The target is competence protein ComFB from Bacillales, and the binder is a minibinder of 93 residues.

Target sequence, possibly one domain of the protein: MPIYNVMEEIVKNVLDENIEQLHLSCTCKRCRNDILAISLNKLPPHYIVNKDSSPYIRAAYTADRQGATNILSTVIQAAEIVAKNKRCGN

Starting binder sequence: SHLLSERTMKLLFALVLRNIAKAGLSEKEFKQADYAVRRAMAGPESEPEKDPELNRLLSEMAREGRENGGVVTDKMVSKYFPKFLRLVRKALN

A model of the two together, with the target as the first chain:
Amino acid sequence: MPIYNVMEEIVKNVLDENIEQLHLSCTCKRCRNDILAISLNKLPPHYIVNKDSSPYIRAAYTADRQGATNILSTVIQAAEIVAKNKRCGN
Amino acid sequence: SHLLSERTMKLLFALVLRNIAKAGLSEKEFKQADYAVRRAMAGPESEPEKDPELNRLLSEMAREGRENGGVVTDKMVSKYFPKFLRLVRKALN
Repeated sequence: MPIYNVMEEIVKNVLDENIEQLHLSCTCKRCRNDILAISLNKLPPHYIVNKDSSPYIRAAYTADRQGATNILSTVIQAAEIVAKNKRCGN
Repeated sequence: SHLLSERTMKLLFALVLRNIAKAGLSEKEFKQADYAVRRAMAGPESEPEKDPELNRLLSEMAREGRENGGVVTDKMVSKYFPKFLRLVRKALN
């Protein structure tokens, strides 16, 4: 039975929802994945077994204002790091 | 391990305020909040500010956030969100 980290979808959604306003020099797949990886490595994981629980857990993270703010801050800081140290070759 | 630029801190706070508005305001108010953030942060850093009242608010938040090591707290959000909402409501009229 697989396990997965709910934070992966949460962080991806935060990046996708805000990426237009970040005004990044590059938004290619590699740069976005670098942002996600850096972000996930700085955030506590939330592992689950039953994938059907994921929407409820994501909703709880959205409703926690301090938690949602911390996740967004982490993503924006990761985006700045990647923008200054691009690994995509573009 | 580098201090965020003032522009990046302003962007962080603008997006925090917008996301709180998305969760807590009517669709009409959220659309105005989203528009206000997009106008205030439009274009490259070298272009003139498009919404000086909102940019002044964001600059004050950014200064406080940088003094707090780049960390945005719920106390800061509670302090500044009412001012942001007032600007949003003013623009709807």

The complexes described here are computer models, and every binding outcome is a prediction drawn from them, not a laboratory measurement.

## T8P, near the start of helix 1

The first variant replaces the binder's threonine 8 with proline. The predicted effect is positive, so T8P is carried forward and becomes the running best.

In the starting model, T8 rests against the target's E80. P8 makes only slight contact with E80 and I76, so the gain does not come from a stronger grip at this position. Nearby, the binder's H2 now reaches Q77 and L15 reaches L72, while D74 loses a backbone hydrogen bond to Q66 and S78 loses its hydrogen bond to R65. The contacts do not settle the matter. One possible reason is that proline, a rigid residue tolerated near the beginning of a helix, steadies this end of the binder.

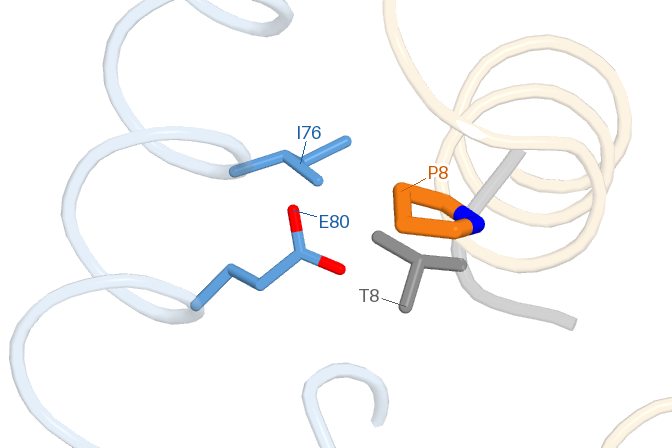
T8P in close-up beside target residues I76 and E80, with the old side chain in gray, the new one in orange and the target in blue. The close-ups each come from a single predicted structure, whose polar contacts are dashed; the text counts only contacts that most of the models share.

## L15I/R18E, along helix 1

This variant joins two substitutions one helical turn apart: leucine 15 becomes isoleucine, and arginine 18 becomes glutamate. The predicted effect is strongly negative, and the running best is unchanged.

In the running best, L15 is a greasy contact lying against the target's N18, Q21 and L72, while R18 only grazes Q21. The model cannot place the variant with confidence, so its new contacts are unknown. L15I is a mild change of shape, whereas R18E reverses a charge in a region where the target carries the acidic residues E17 and E20. Charge repulsion is therefore a plausible cause, but the pair does not separate the two effects.

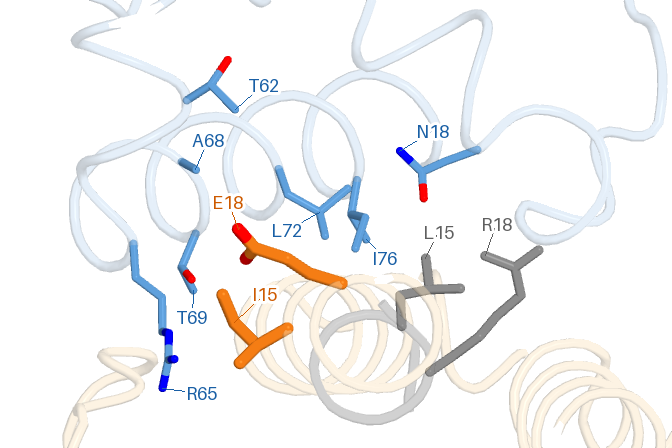
L15I/R18E laid onto the earlier design's pose, with target residues N18, T62, R65, A68, T69, L72 and I76.

## L12T, in the middle of helix 1

Here leucine 12 becomes threonine, with nothing else altered. The predicted effect is negative, and the running best stays in place.

L12 sits against the target's L72, S73 and I76, a largely hydrophobic patch. The variant has no reliably modelled placement, so what T12 would touch cannot be read. Threonine is smaller than leucine and carries a hydroxyl group, and it probably fills this greasy patch less well. Because the substitution stands alone, the loss can be assigned to position 12.

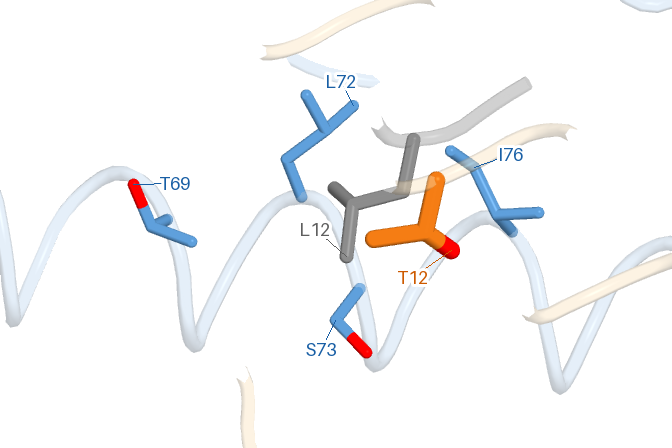
L12T in close-up with target residues T69, L72, S73 and I76.

## R18Y/R38S, on helices 1 and 2

Two arginines change together: R18 on helix 1 becomes tyrosine, and R38 on helix 2 becomes serine. The predicted effect is strongly negative, and neither substitution is kept.

Before the change, R38 forms a salt bridge with the target's E20, while R18 has only a light touch on Q21. No trustworthy arrangement emerges for the variant. Serine has no charge with which to answer E20, so losing that salt bridge is a reasonable suspect. R18Y also removes a positive charge, however, and the shares of the two cannot be divided.

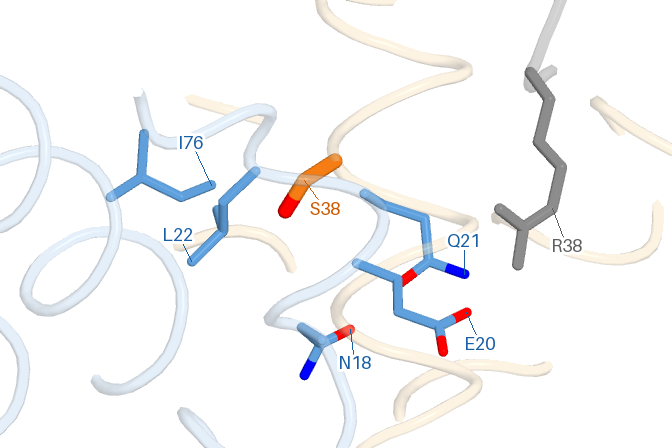
R38S laid onto the earlier design's pose, with target residues N18, E20, Q21, L22 and I76.

## L15N, on helix 1

Leucine 15 becomes asparagine in this single substitution. Its predicted effect is strongly negative, and L15 remains in the running best.

L15 spans the target's N18, Q21 and L72. Asparagine could in principle hydrogen-bond with the polar pair, but the model finds no dependable placement in which to see it do so. The likely problem is polarity: N15 gives up the hydrophobic surface that leucine offers L72. With no second change present, this is direct evidence that position 15 matters.

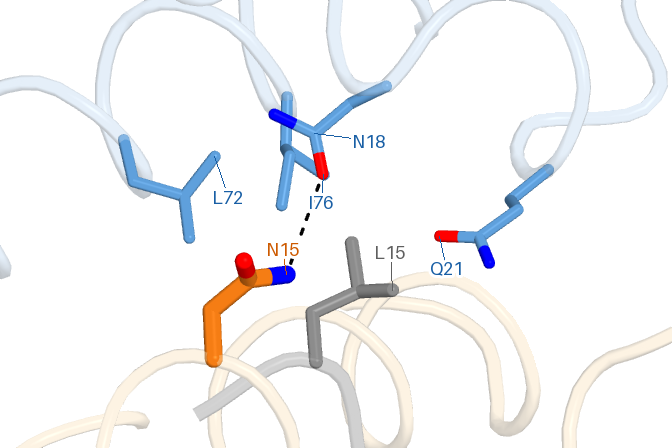
L15N in close-up with target residues N18, Q21, L72 and I76.

## L4S/R18N, in the N-terminal loop and helix 1

This variant turns leucine 4, in the loop before helix 1, into serine, and arginine 18 into asparagine. The outcome is a strongly negative predicted effect, and the running best carries on as before.

L4 lies against the target's Q77, and R18 makes a marginal contact with Q21. The altered binder is not placed confidently, so neither new contact can be described. Both substitutions shorten a side chain, and S4 also loses hydrophobic surface, which may weaken the hold at this edge. Which of the two does more harm is left open.

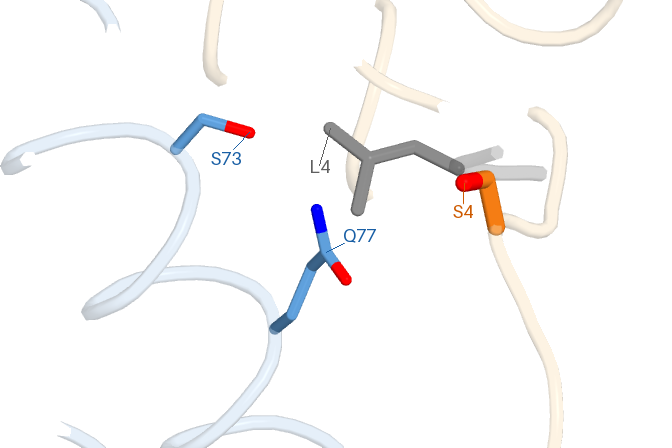
L4S in close-up with target residues S73 and Q77.

## L12E/A42M, on helices 1 and 2

Leucine 12 becomes glutamate, and alanine 42, on helix 2, becomes methionine. Together they have a strongly negative predicted effect, and both are set aside.

L12 covers L72, S73 and I76 on the target, whereas A42 makes only faint contact with H23. The variant again lacks a pose that can be trusted. A negative charge facing leucine and isoleucine is poorly suited to the site, so L12E is the more likely source of trouble. That fits the loss seen with threonine at position 12, but A42M has not been tested alone.

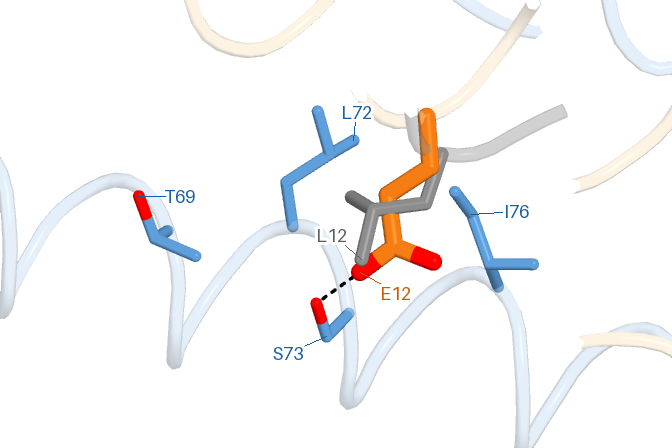
L12E in close-up with target residues T69, L72, S73 and I76.

## L4F, in the N-terminal loop

Leucine 4 becomes phenylalanine, the only change made. The predicted effect is negative, and leucine is retained.

F4 still rests against the target's Q77, just as L4 does. What disappears is a neighboring contact, that of the binder's H2 with the same glutamine. The larger aromatic ring may crowd H2 away from Q77, which would make extra size at position 4 a poor exchange. The contact change is small, so this explanation is tentative.

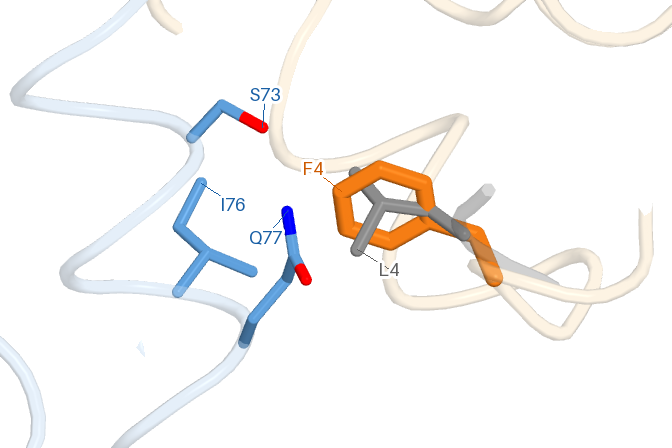
L4F in close-up with target residues S73, I76 and Q77.

## D34S/V77L, on helices 2 and 4

Aspartate 34 on helix 2 becomes serine, and valine 77 on helix 4 becomes leucine. The predicted effect is strongly negative, and the running best is not replaced.

Neither original residue does much at the interface: D34 brushes the target's Q21, and V77 brushes R65. The new complex is not modelled confidently. Such slight contacts do not explain so large a loss, and the pair gives no means of telling which substitution is responsible.

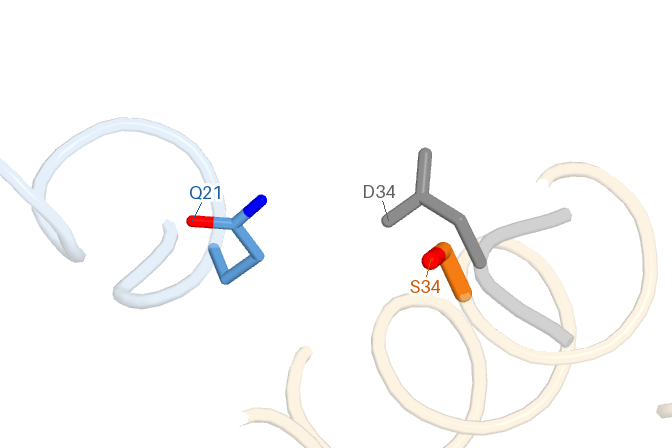
D34S laid onto the earlier design's pose, with target residue Q21.

## A33E/D34M, on helix 2

Two neighbors change: alanine 33 becomes glutamate, and aspartate 34 becomes methionine. The predicted effect is strongly positive, so both substitutions are carried forward in a new running best.

A33 has no steady contact with the target, whereas E33 lies against R65 and forms a salt bridge with it. M34 loses the faint touch that D34 had on Q21. The binder also settles differently: R7 gains a salt bridge with E80, L11 reaches I76 and N19 hydrogen-bonds to N18, while R38 gives up its salt bridge with E20. The pairing of opposite charges at E33 and R65 is the clearest likely reason, though D34M is not isolated from it.

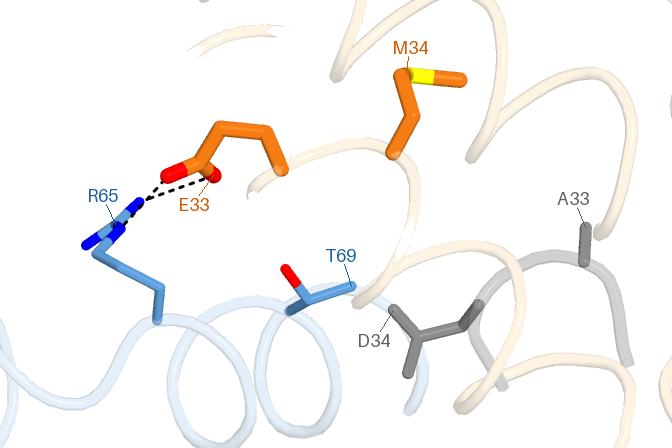
A33E/D34M, with the old binder laid onto the new pose, beside target residues R65 and T69.

## S1R/N19E, at the N-terminus and on helix 1

Serine 1 becomes arginine, and asparagine 19 becomes glutamate. Relative to the new running best, the predicted effect is strongly negative, and neither change is adopted.

Residue 1 has no steady contact with the target before or after the substitution. N19 does have one, a hydrogen bond to the target's N18, and E19 loses it without gaining another. Exchanging a neutral amide for a negative charge may be what disrupts this polar contact. That points toward N19E, but the two substitutions were made together.

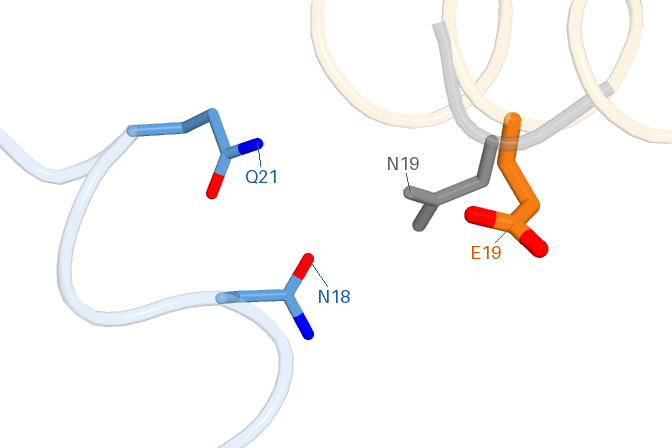
N19E in close-up with target residues N18 and Q21.

## L15K, on helix 1

Leucine 15 becomes lysine, on its own. The predicted effect is strongly negative, and the running best keeps its leucine.

In the present pose, L15 touches Q21, L22, L72 and I76. K15 instead hydrogen-bonds to N18 and Q21, and the binder shifts on the target. S5 picks up a hydrogen bond to E80, but the salt bridges from R7 to E80 and from E33 to R65 are both lost, as is N19's hydrogen bond to N18. A charged side chain is probably a poor replacement in this hydrophobic spot, and its new hydrogen bonds do not make up the difference.

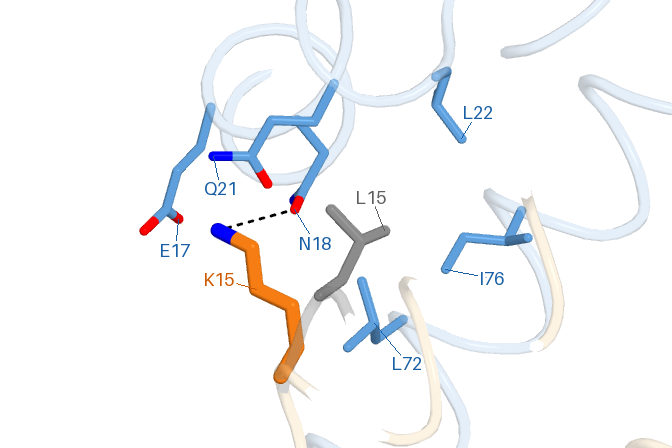
L15K in close-up with target residues E17, N18, Q21, L22, L72 and I76.

## L15G/R18F, along helix 1

Leucine 15 becomes glycine, and arginine 18 becomes phenylalanine. The predicted effect is negative, so the running best still stands.

F18 lies against the target's Q21, as R18 does in this pose. The larger difference is at position 15, where contact with Q21, L22, L72 and I76 shrinks to a trace on Q21. Glycine has no side chain to fill that space, which is the likely weakness, although R18F may contribute.

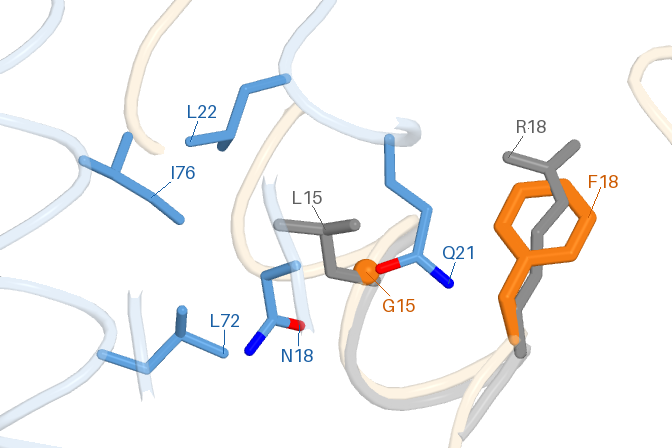
L15G/R18F in close-up with target residues N18, Q21, L22, L72 and I76.

## R7P/A40R, on helices 1 and 2

Arginine 7 becomes proline, and alanine 40 becomes arginine. This pair has a strongly negative predicted effect, and the running best is kept.

R40 makes new contacts, lying against N70 and S73 and hydrogen-bonding to N70. At the other site, P7 loses everything R7 had with E80, including the salt bridge. Further losses include N19's hydrogen bond to N18 and A36's backbone hydrogen bond to Q66. Proline cannot replace a positive charge opposite E80, a probable part of the cost, but the effect of A40R is not isolated.

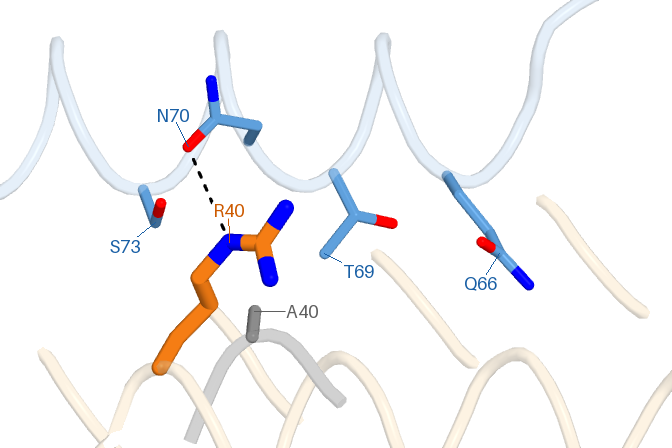
A40R in close-up with target residues Q66, T69, N70 and S73.

## P8Y, near the start of helix 1

Proline 8 becomes tyrosine, a single substitution. The predicted effect is strongly negative, and P8 stays.

Counted locally, Y8 gains: it lies against I76, A79 and E80, where P8 touches E80 alone. The binder shifts, however, and R7 loses its salt bridge with E80, L11 its contact with I76, and N19 its hydrogen bond to N18. The bulky aromatic ring may force this rearrangement. The variant shows that more contact at one residue can accompany a poorer predicted interface overall.

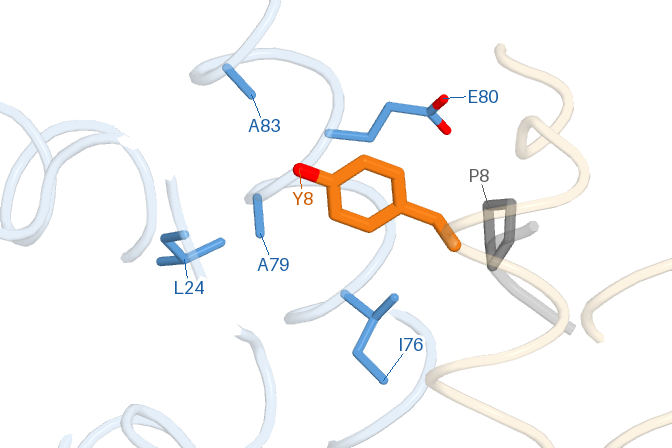
P8Y in close-up with target residues L24, I76, A79, E80 and A83.

## L15I/L17W, on helix 1

Leucine 15 becomes isoleucine, and leucine 17 becomes tryptophan. The predicted effect is positive, and both substitutions are carried forward into the running best.

I15 keeps its contact with Q21 and I76 but no longer reaches L22 or L72. Residue 17 has no steady contact with the target in either form, so any help from W17 would have to be indirect, perhaps through its large aromatic surface within the binder. The contacts alone do not explain the gain, and it belongs to the pair. Isoleucine does at least preserve hydrophobic character at position 15.

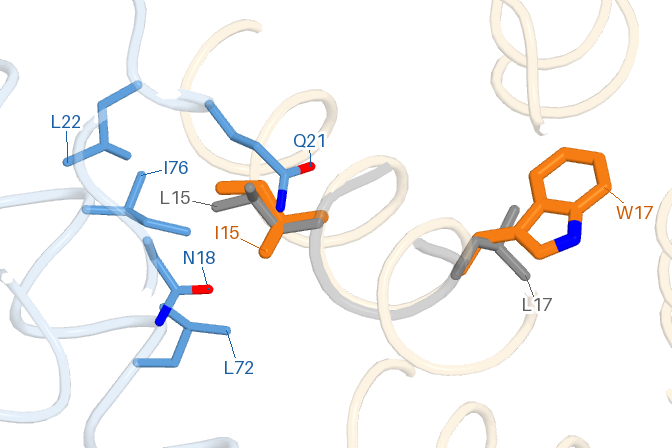
L15I/L17W in close-up with target residues N18, Q21, L22, L72 and I76.

## L12Q/E33L, on helices 1 and 2

Leucine 12 becomes glutamine, and glutamate 33 becomes leucine. The predicted effect is strongly negative, and the running best retains both original residues.

L12 covers L72, S73 and I76, while E33 holds R65 through a salt bridge. The variant has no confidently modelled placement. The substitutions put a polar group where the target is greasy and a greasy one where it is charged, so both are plausible causes. Their separate effects remain unknown.

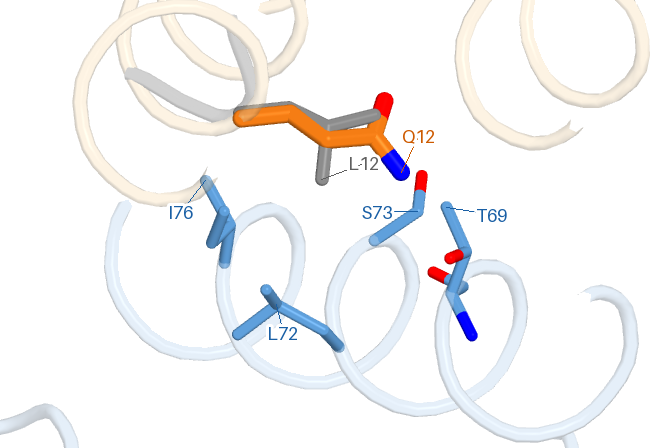
L12Q laid onto the earlier design's pose, with target residues T69, L72, S73 and I76.

## L4K, in the N-terminal loop

Leucine 4 becomes lysine, with no other change. The predicted effect is neutral, and the running best keeps leucine.

K4 loses the contact that L4 has with Q77. The binder's L3 takes up a position against Q77 instead, and L12 adds contact with T69. These gains may offset the loss, which would explain why a charge is tolerated at this loop position.

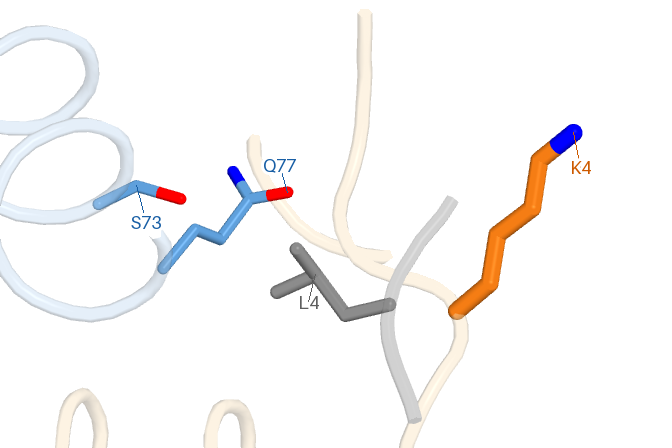
L4K in close-up with target residues S73 and Q77.

## The overall best design

The best design combines T8P, A33E, D34M, L15I and L17W; its predicted binding is far better than that of the start, and its interface is modelled with confidence: SHLLSERPMKLLFAIVWRNIAKAGLSEKEFKQEMYAVRRAMAGPESEPEKDPELNRLLSEMAREGRENGGVVTDKMVSKYFPKFLRLVRKALN

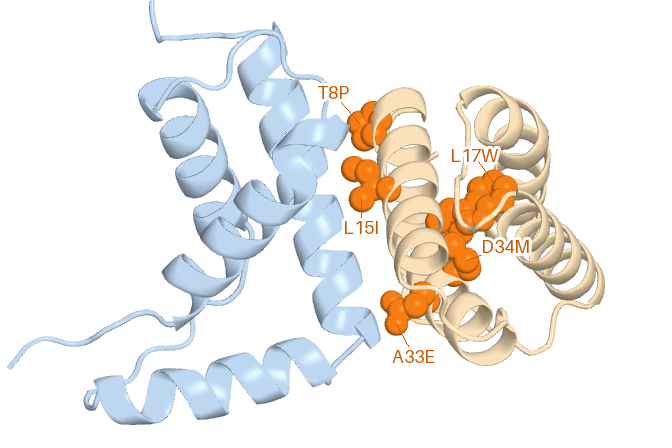
The whole final complex, with the target in pale blue, the binder in pale orange and the side chains that differ from the start as orange spheres.

## What this target wants from a binder

The predictions favor a hydrophobic stripe on helix 1, framed by charged and polar contacts. L12 should stay a leucine against L72, S73 and I76: threonine alone is negative, and glutamate and glutamine fail in pairs. Position 15 also favors a hydrophobic side chain. Asparagine and lysine are strongly negative there on their own, while isoleucine does well with L17W but not with R18E.

Around that stripe, charges should match. The target's R65 suits an acidic partner such as E33, and its E80 suits a basic one such as R7, though both lessons come from paired substitutions. N19, which hydrogen-bonds to N18 and Q21 in the final model, is best left alone on similar, unisolated evidence. Position 8 favors compact proline over threonine or bulky tyrosine. Position 4 is more forgiving: lysine is neutral, but phenylalanine is negative.

Some questions stay open. Every variant that changes R18 is negative, yet always alongside another substitution. D34 appears in both a gain and a loss, again in pairs. The safest course is to avoid polar or charged groups at positions 12 and 15, and to avoid judging a substitution by its local contacts alone.